Fitting a minibinder to an arginine-rich helix

An arginine near the end of a helix stands out on this target, an ABM domain-containing protein from an Eisenbacteria bacterium. It offers a binder both a positive charge to pair with and a long side chain to lean on.

The target: MLVIVWEFVVKPERSEDFESLYREDGAWAELFRESPGFVSTTLMKDLKLPLRYMVADRWTSEEAFEEFKRSHAERYQALDLRCQRFTERETELGRFDFVH

The starting design, a 92-residue minibinder: PSAETRLFRELLDDLLAMGPEERERHEEAYLIMLAGFVGRRTDDPELRRKLLAHAAAKGLSPEEARRARIAAGASPEEVIEAAREEIDELEQ

Co-folded model of the target and the binder:
Amino acid sequence: MLVIVWEFVVKPERSEDFESLYREDGAWAELFRESPGFVSTTLMKDLKLPLRYMVADRWTSEEAFEEFKRSHAERYQALDLRCQRFTERETELGRFDFVH
Amino acid sequence: PSAETRLFRELLDDLLAMGPEERERHEEAYLIMLAGFVGRRTDDPELRRKLLAHAAAKGLSPEEARRARIAAGASPEEVIEAAREEIDELEQ
């Protein structure tokens, strides 16, 4: 199982817009659920640093995620662009294999 | 309407809501996405050619995206109006 971890720093007063994209019932999750390889997305807000979020996306494999990006490229890019309007910084922290 | 049409409606609405400073940073990237959306769907061959040429510039800096749009012969107003018309039709 692949886990992709992101850090976001959101622009002042844009938290609701950002969360509308990233919450587990938001726009990203709606798109991801079109792929059989999607498992889950988790949005976490930093308890100490305002406007800082972490996102963990879970896929059955890296191949499944890359296929999803190819098959949904237009909508993927459109959502990514909307996110960039709401954020100061977006960082992919890493990709991980889930260890049991 | 489809999830795709809703997404591009939101993209158009974002663009129309931008003030001057946001437009400086984001407008050209939004215009590329809207041009691609219209160019892949329009029945107008001249508009298709122009907007797909514009959309080929994906992933460029704001300044590079602007130059690519100008080279394709598309104005921001033309892209916005074409997108509004296409989205309105799809929402019927």
């Amino acid at each position: 199982m692949l886990v992709i971890v992101w850090e976001f720093v959101v622009k002042p007063e844009r938290s609701e817009d950002f969360e509308s994209l990233y919450r587990e019932d938001g726009a990203w999750a709606e798109l991801f659920r079109e792929s059989p390889g999607f498992v889950s997305t988790t949005l976490m807000k930093d308890l100490k640093l305002p406007l800082r979020y972490m996102v963990a996306d879970r896929w059955t494999s890296e191949e499944a995620f890359e296929e999803f990006k190819r098959s949904h490229a237009e909508r993927y890019q459109a959502l990514d662009l909307r996110c960039q309007r709401f954020t100061e910084r977006e960082t992919e922290l890493g990709r991980f294999d889930f260890v049991h | 309407p489809s999830a795709e049409t809703r997404l591009f409606r939101e993209l158009l609405d974002d663009l129309l809501a931008m003030g001057p400073e946001e437009r400086e940073r984001h407008e050209e990237a939004y215009l590329i996405m809207l041009a691609g959306f219209v160019g892949r769907r329009t029945d107008d061959p001249e508009l298709r050619r122009k907007l797909l040429a514009h959309a080929a510039a994906k992933g460029l800096s704001p300044e590079e995206a602007r130059r690519a749009r100008i080279a394709a012969g598309a104005s921001p107003e033309e892209v916005i109006e074409a997108a509004r018309e296409e989205i309105d039709e799809l929402e019927q």

That arginine is R85. It shares a face of the target with E74, R75, Q77, A78, L81 and R82, and the binder lays its first two helices against them. All structures here are computed, and every verdict on binding comes from those models rather than from measurement. Each mutant is made from the incumbent, the best design so far.

1. For the mutant with H to W at position 26 and M to V at position 33, predicted affinity rises over the starting design. H26 rests only on the target's R85, while the larger tryptophan also covers L81 and Q84. V33 gives up methionine's contact with the target's E74, and the binder's Y30 now packs against R85 and hydrogen-bonds to it. Broader aromatic cover may explain the gain, though neither mutation is tested alone. Both carry forward.

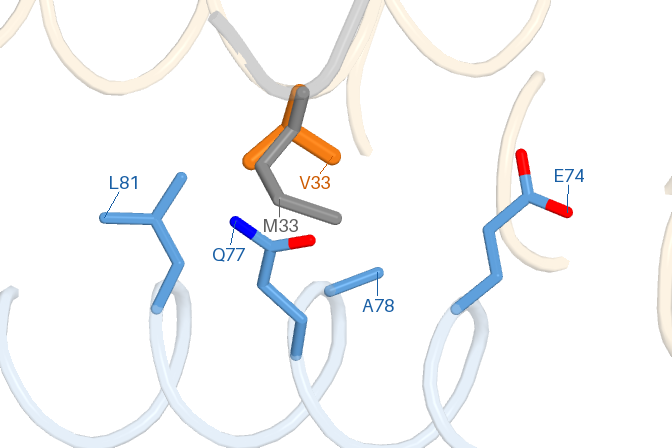
M to V at position 33 beside E74, Q77, A78 and L81, with the old side chain gray, the new one orange and target residues blue. Dashes in these pictures mark polar contacts in a single prediction; the text follows the consensus of the predictions, so the two can differ.

2. Next come V to M at position 33 and R to L at position 40, and the result is predicted to bind about as tightly as the incumbent. Methionine keeps the target's Q77 and A78 but loses L81, and leucine cannot make arginine's salt bridge to E74. That bridge looks dispensable, unless the methionine compensates. The incumbent stays.

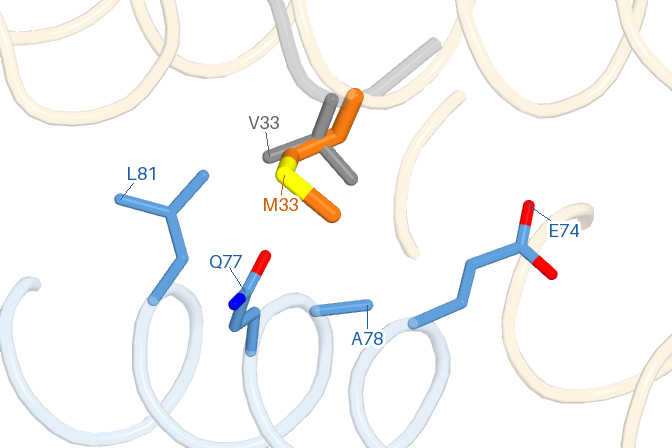
V to M at position 33, near the target's E74, Q77, A78 and L81.

3. Against the target, the form with Y to E at position 30 is predicted to perform worse than the incumbent. Glutamate still touches the target's L81 and makes a salt bridge to R85, but the ring's packing on R85 is gone. Charge pairing seems a poor substitute for that broad surface.

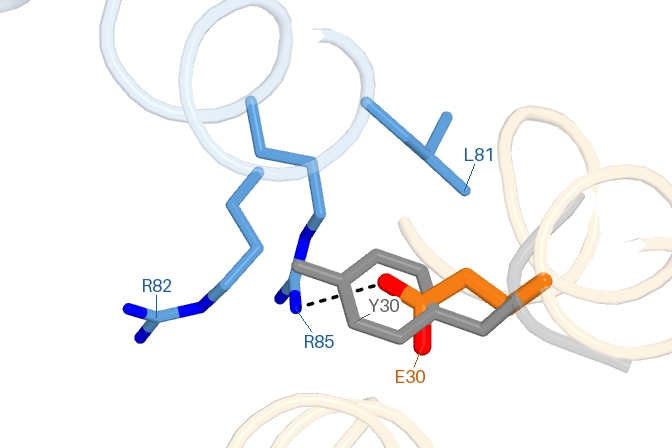
Y to E at position 30, near the target's L81, R82 and R85.

4. With A to D at position 3 and E to F at position 4, the binder underperforms the incumbent in the models. Aspartate puts a negative charge beside the target's E30 and E34. Phenylalanine keeps the contact with R75 and removes a like-charge pairing with E74. The new repulsion is a plausible culprit, but the two effects cannot be separated.

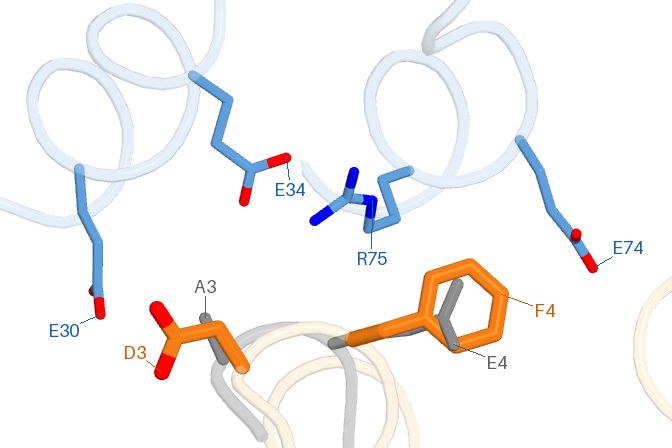
A to D at position 3 and E to F at position 4, near the target's E30, E34, E74 and R75.

5. For R to S at position 25 with Y to L at position 30, predicted affinity falls sharply. Serine removes a positive charge near the target's K11, which ought to be harmless. Leucine keeps L81 but neither packs on R85 nor hydrogen-bonds to it, making the lost tyrosine the likelier cause.

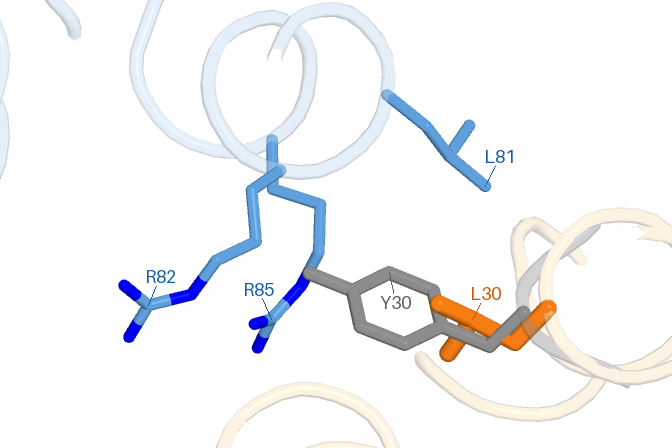
Y to L at position 30, near the target's L81, R82 and R85.

6. A to S at position 29 and Y to D at position 30 give a much looser predicted binder than the incumbent. Serine still touches the target's L81, while the short aspartate bridges to R85 and leaves L81 behind. The binder's L11 also loses R82, M18 loses R85, and E22 loses its salt bridge to R85, suggesting a wider disturbance.

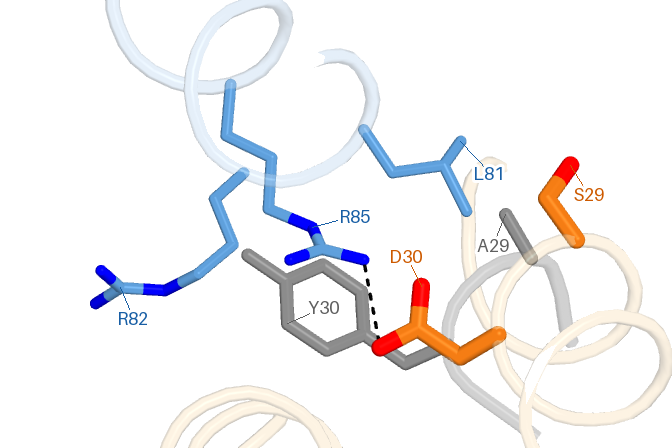
A to S at position 29 and Y to D at position 30, near the target's L81, R82 and R85.

7. The form with E to D at position 4 and L to A at position 11 performs far worse in the models. Aspartate gains a salt bridge to the target's R75, but alanine is too short to replace leucine against A78 and R82. The binder's L7 also slips off A78. Lost packing probably outweighs the new bridge.

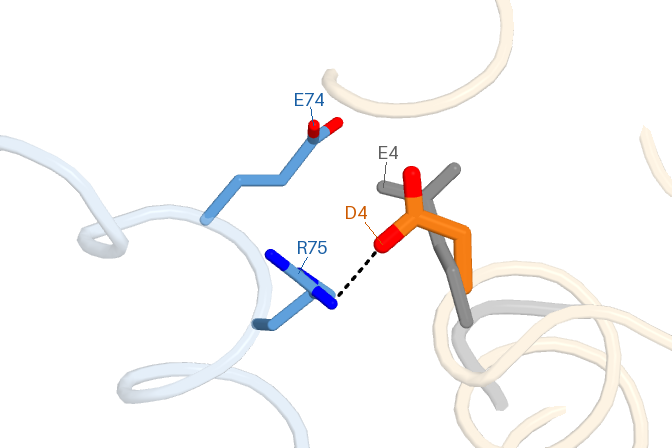
E to D at position 4, near the target's E74 and R75.

8. With I to L at position 87, the binder is predicted to match the incumbent. This conservative swap sits in the fifth helix, where neither side chain steadily touches the target. It is not kept.

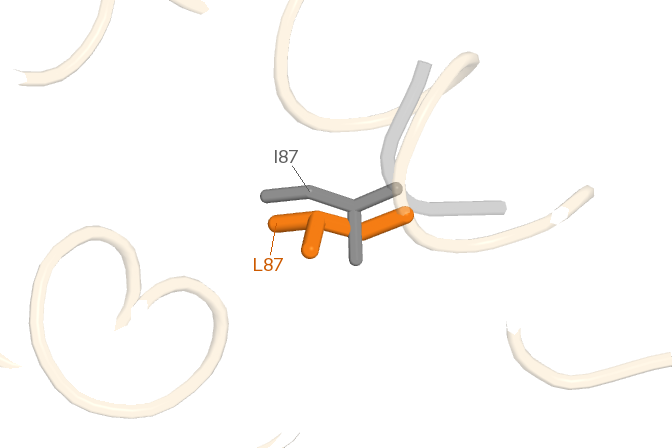
I to L at position 87, with no target residue close enough to draw.

9. For R to E at position 67, predicted affinity rises. Neither side chain makes steady target contact from this spot in the fourth helix. Elsewhere, the binder's E10 packs on R82 and its R25 is no longer close to the target's K11. A more negative binder may suit this arginine-rich face, but the contacts do not settle the cause. This mutant becomes the incumbent.

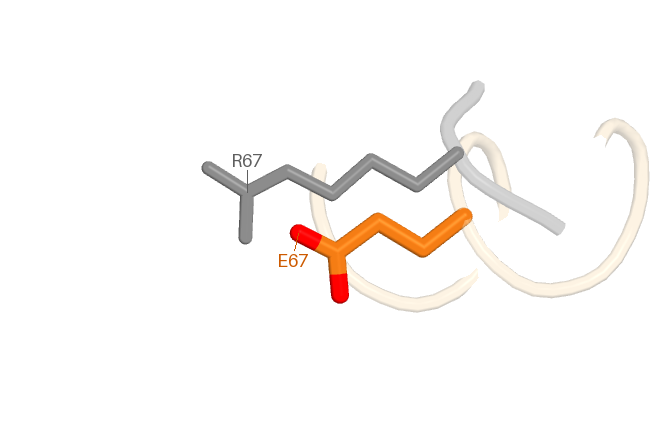
R to E at position 67, with no target residue close enough to draw.

10. D to Y at position 14 yields a far looser predicted binder. The aspartate, in the first helix, forms salt bridges with the target's R82 and R85, whereas tyrosine only packs on R85. Other contacts shift: the binder's E4 and E10 find new salt bridges, and R6 loses its own. The well-placed negative charge appears hard to replace.

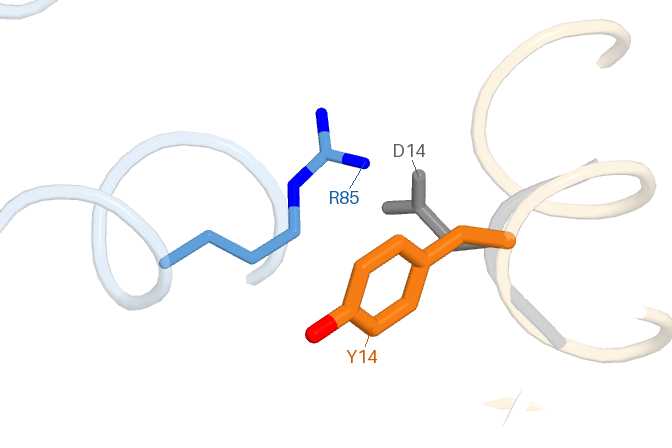
D to Y at position 14 near the target's R85, with the old binder laid onto the new pose.

11. The form combining D to Y at position 14 with K to T at position 58 is predicted to perform far worse than the incumbent. Threonine, in a loop, packs on the target's Q77, which lysine only grazes. That brings no rescue, with aspartate's bridges to R82 and R85 again missing.

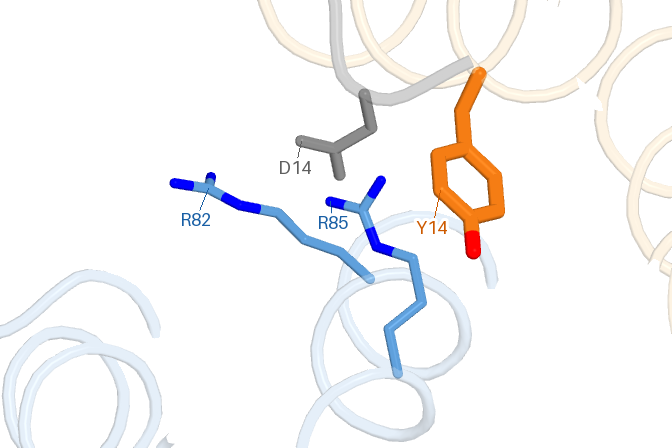
D to Y at position 14, near the target's R82 and R85.

12. With F to Y at position 8 and A to E at position 17, the binder outperforms the incumbent in the models. Phenylalanine packs on the target's E74 and A78, while tyrosine merely brushes that area, and position 17 has no steady contact before or after. The binder's E4 is no longer close to E74, but R41 loses its salt bridge there. Added negative charge may help, though the contacts offer no clear explanation. Both mutations carry forward.

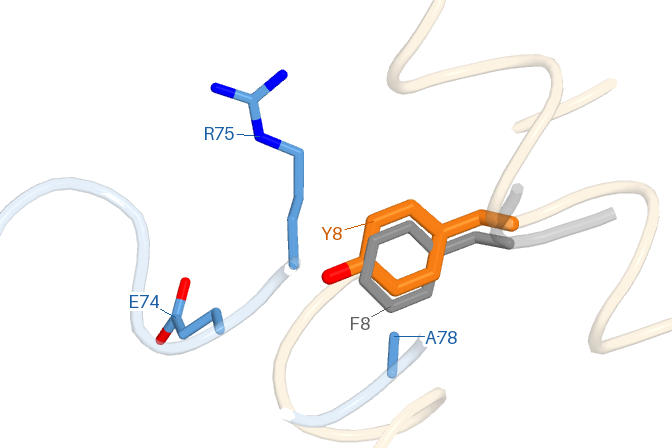
F to Y at position 8, near the target's E74, R75 and A78.

13. For R to D at position 6, predicted affinity falls. Arginine forms a salt bridge with the target's E30, and aspartate finds no steady partner. Extra negative charge seems unwelcome when it costs a pairing at this acidic edge.

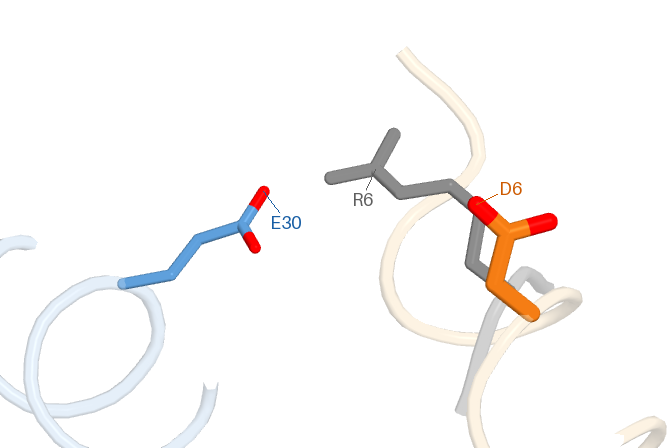
R to D at position 6, near the target's E30.

14. L to E at position 11 gives a binder predicted to be about as tight as the incumbent. Glutamate packs on the target's A78 and R82 as leucine does, without forming a salt bridge. Set beside the alanine in mutant 7, this hints that reach matters more here than hydrophobicity. Leucine stays.

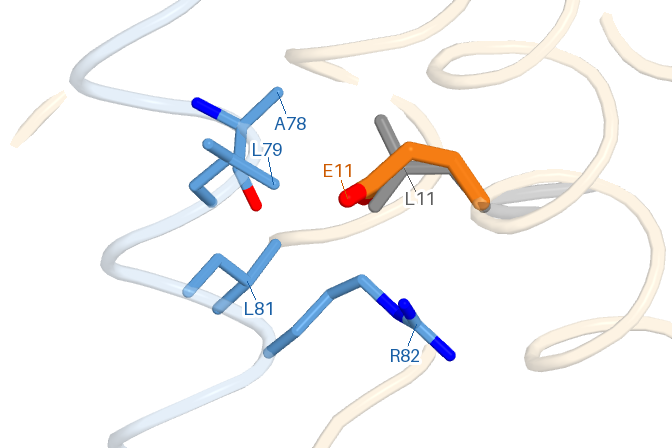
L to E at position 11, near the target's A78, L79, L81 and R82.

15. The form with A to H at position 3 is predicted to perform on a par with the incumbent. Histidine keeps alanine's contact with the target's E30, adds L31, and hydrogen-bonds to R75 and the backbone of A27. These bonds may only repay the cost of displacing water. Alanine stays.

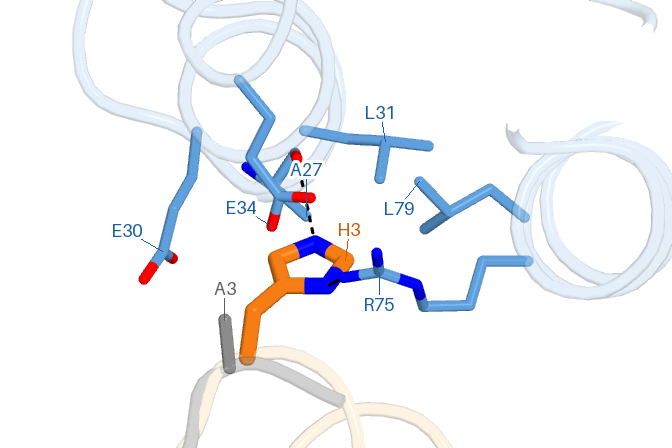
A to H at position 3, near the target's A27, E30, L31 and R75.

16. With Y to I at position 30, the binder falls far short of the incumbent in the models. Isoleucine holds the target's L81 but misses R85, and the binder's E22 loses its salt bridge to the target's R14. Like the other replacements here, it fails to pack on both L81 and R85, which probably explains the drop.

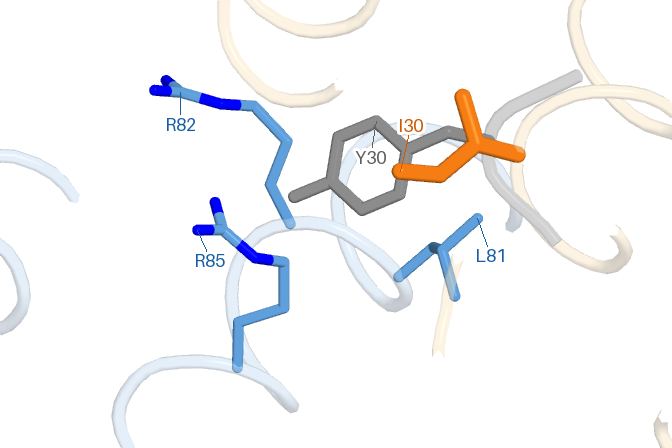
Y to I at position 30, near the target's L81, R82 and R85.

The best design overall is mutant 12, which carries Y8, E17, W26, V33 and E67. It is predicted to bind far better than the start, with a confidently modelled interface.

Its sequence: PSAETRLYRELLDDLLEMGPEERERWEEAYLIVLAGFVGRRTDDPELRRKLLAHAAAKGLSPEEAREARIAAGASPEEVIEAAREEIDELEQ

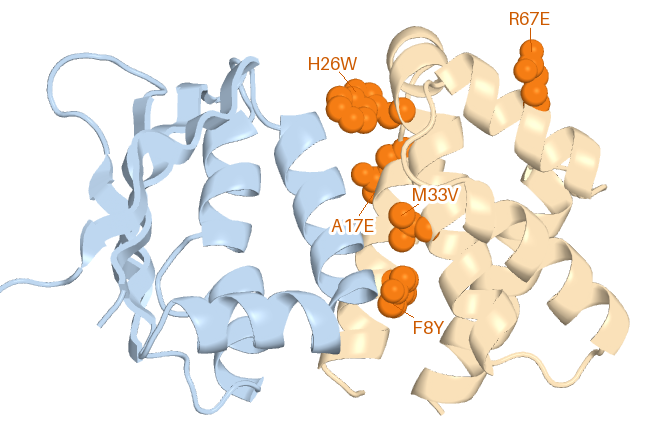
The final complex, with the target pale blue, the binder pale orange and side chains that differ from the start as orange spheres.

The predictions favor a binder that meets the target's R85 with both charge and aromatic surface. Position 14 wants an acid that bridges R82 and R85, and the binder's E10 and E22 add further pairings with the target's arginines. Position 30 wants a ring spanning L81 and R85, with tryptophan at 26 a likely help alongside it. Around the target's A78, the models favor side chains long enough to pack, such as the binder's L7 and either leucine or glutamate at 11. Arginine suits position 6, opposite the target's E30.

The predictions argue against acidic or aliphatic replacements for the binder's Y30, tyrosine in place of D14, and an acid at position 6. Less certainly, they also disfavor an acid at 3 and alanine at 11. Negative charge away from the interface may help, but an extra salt bridge or hydrogen bond does not by itself promise better predicted binding.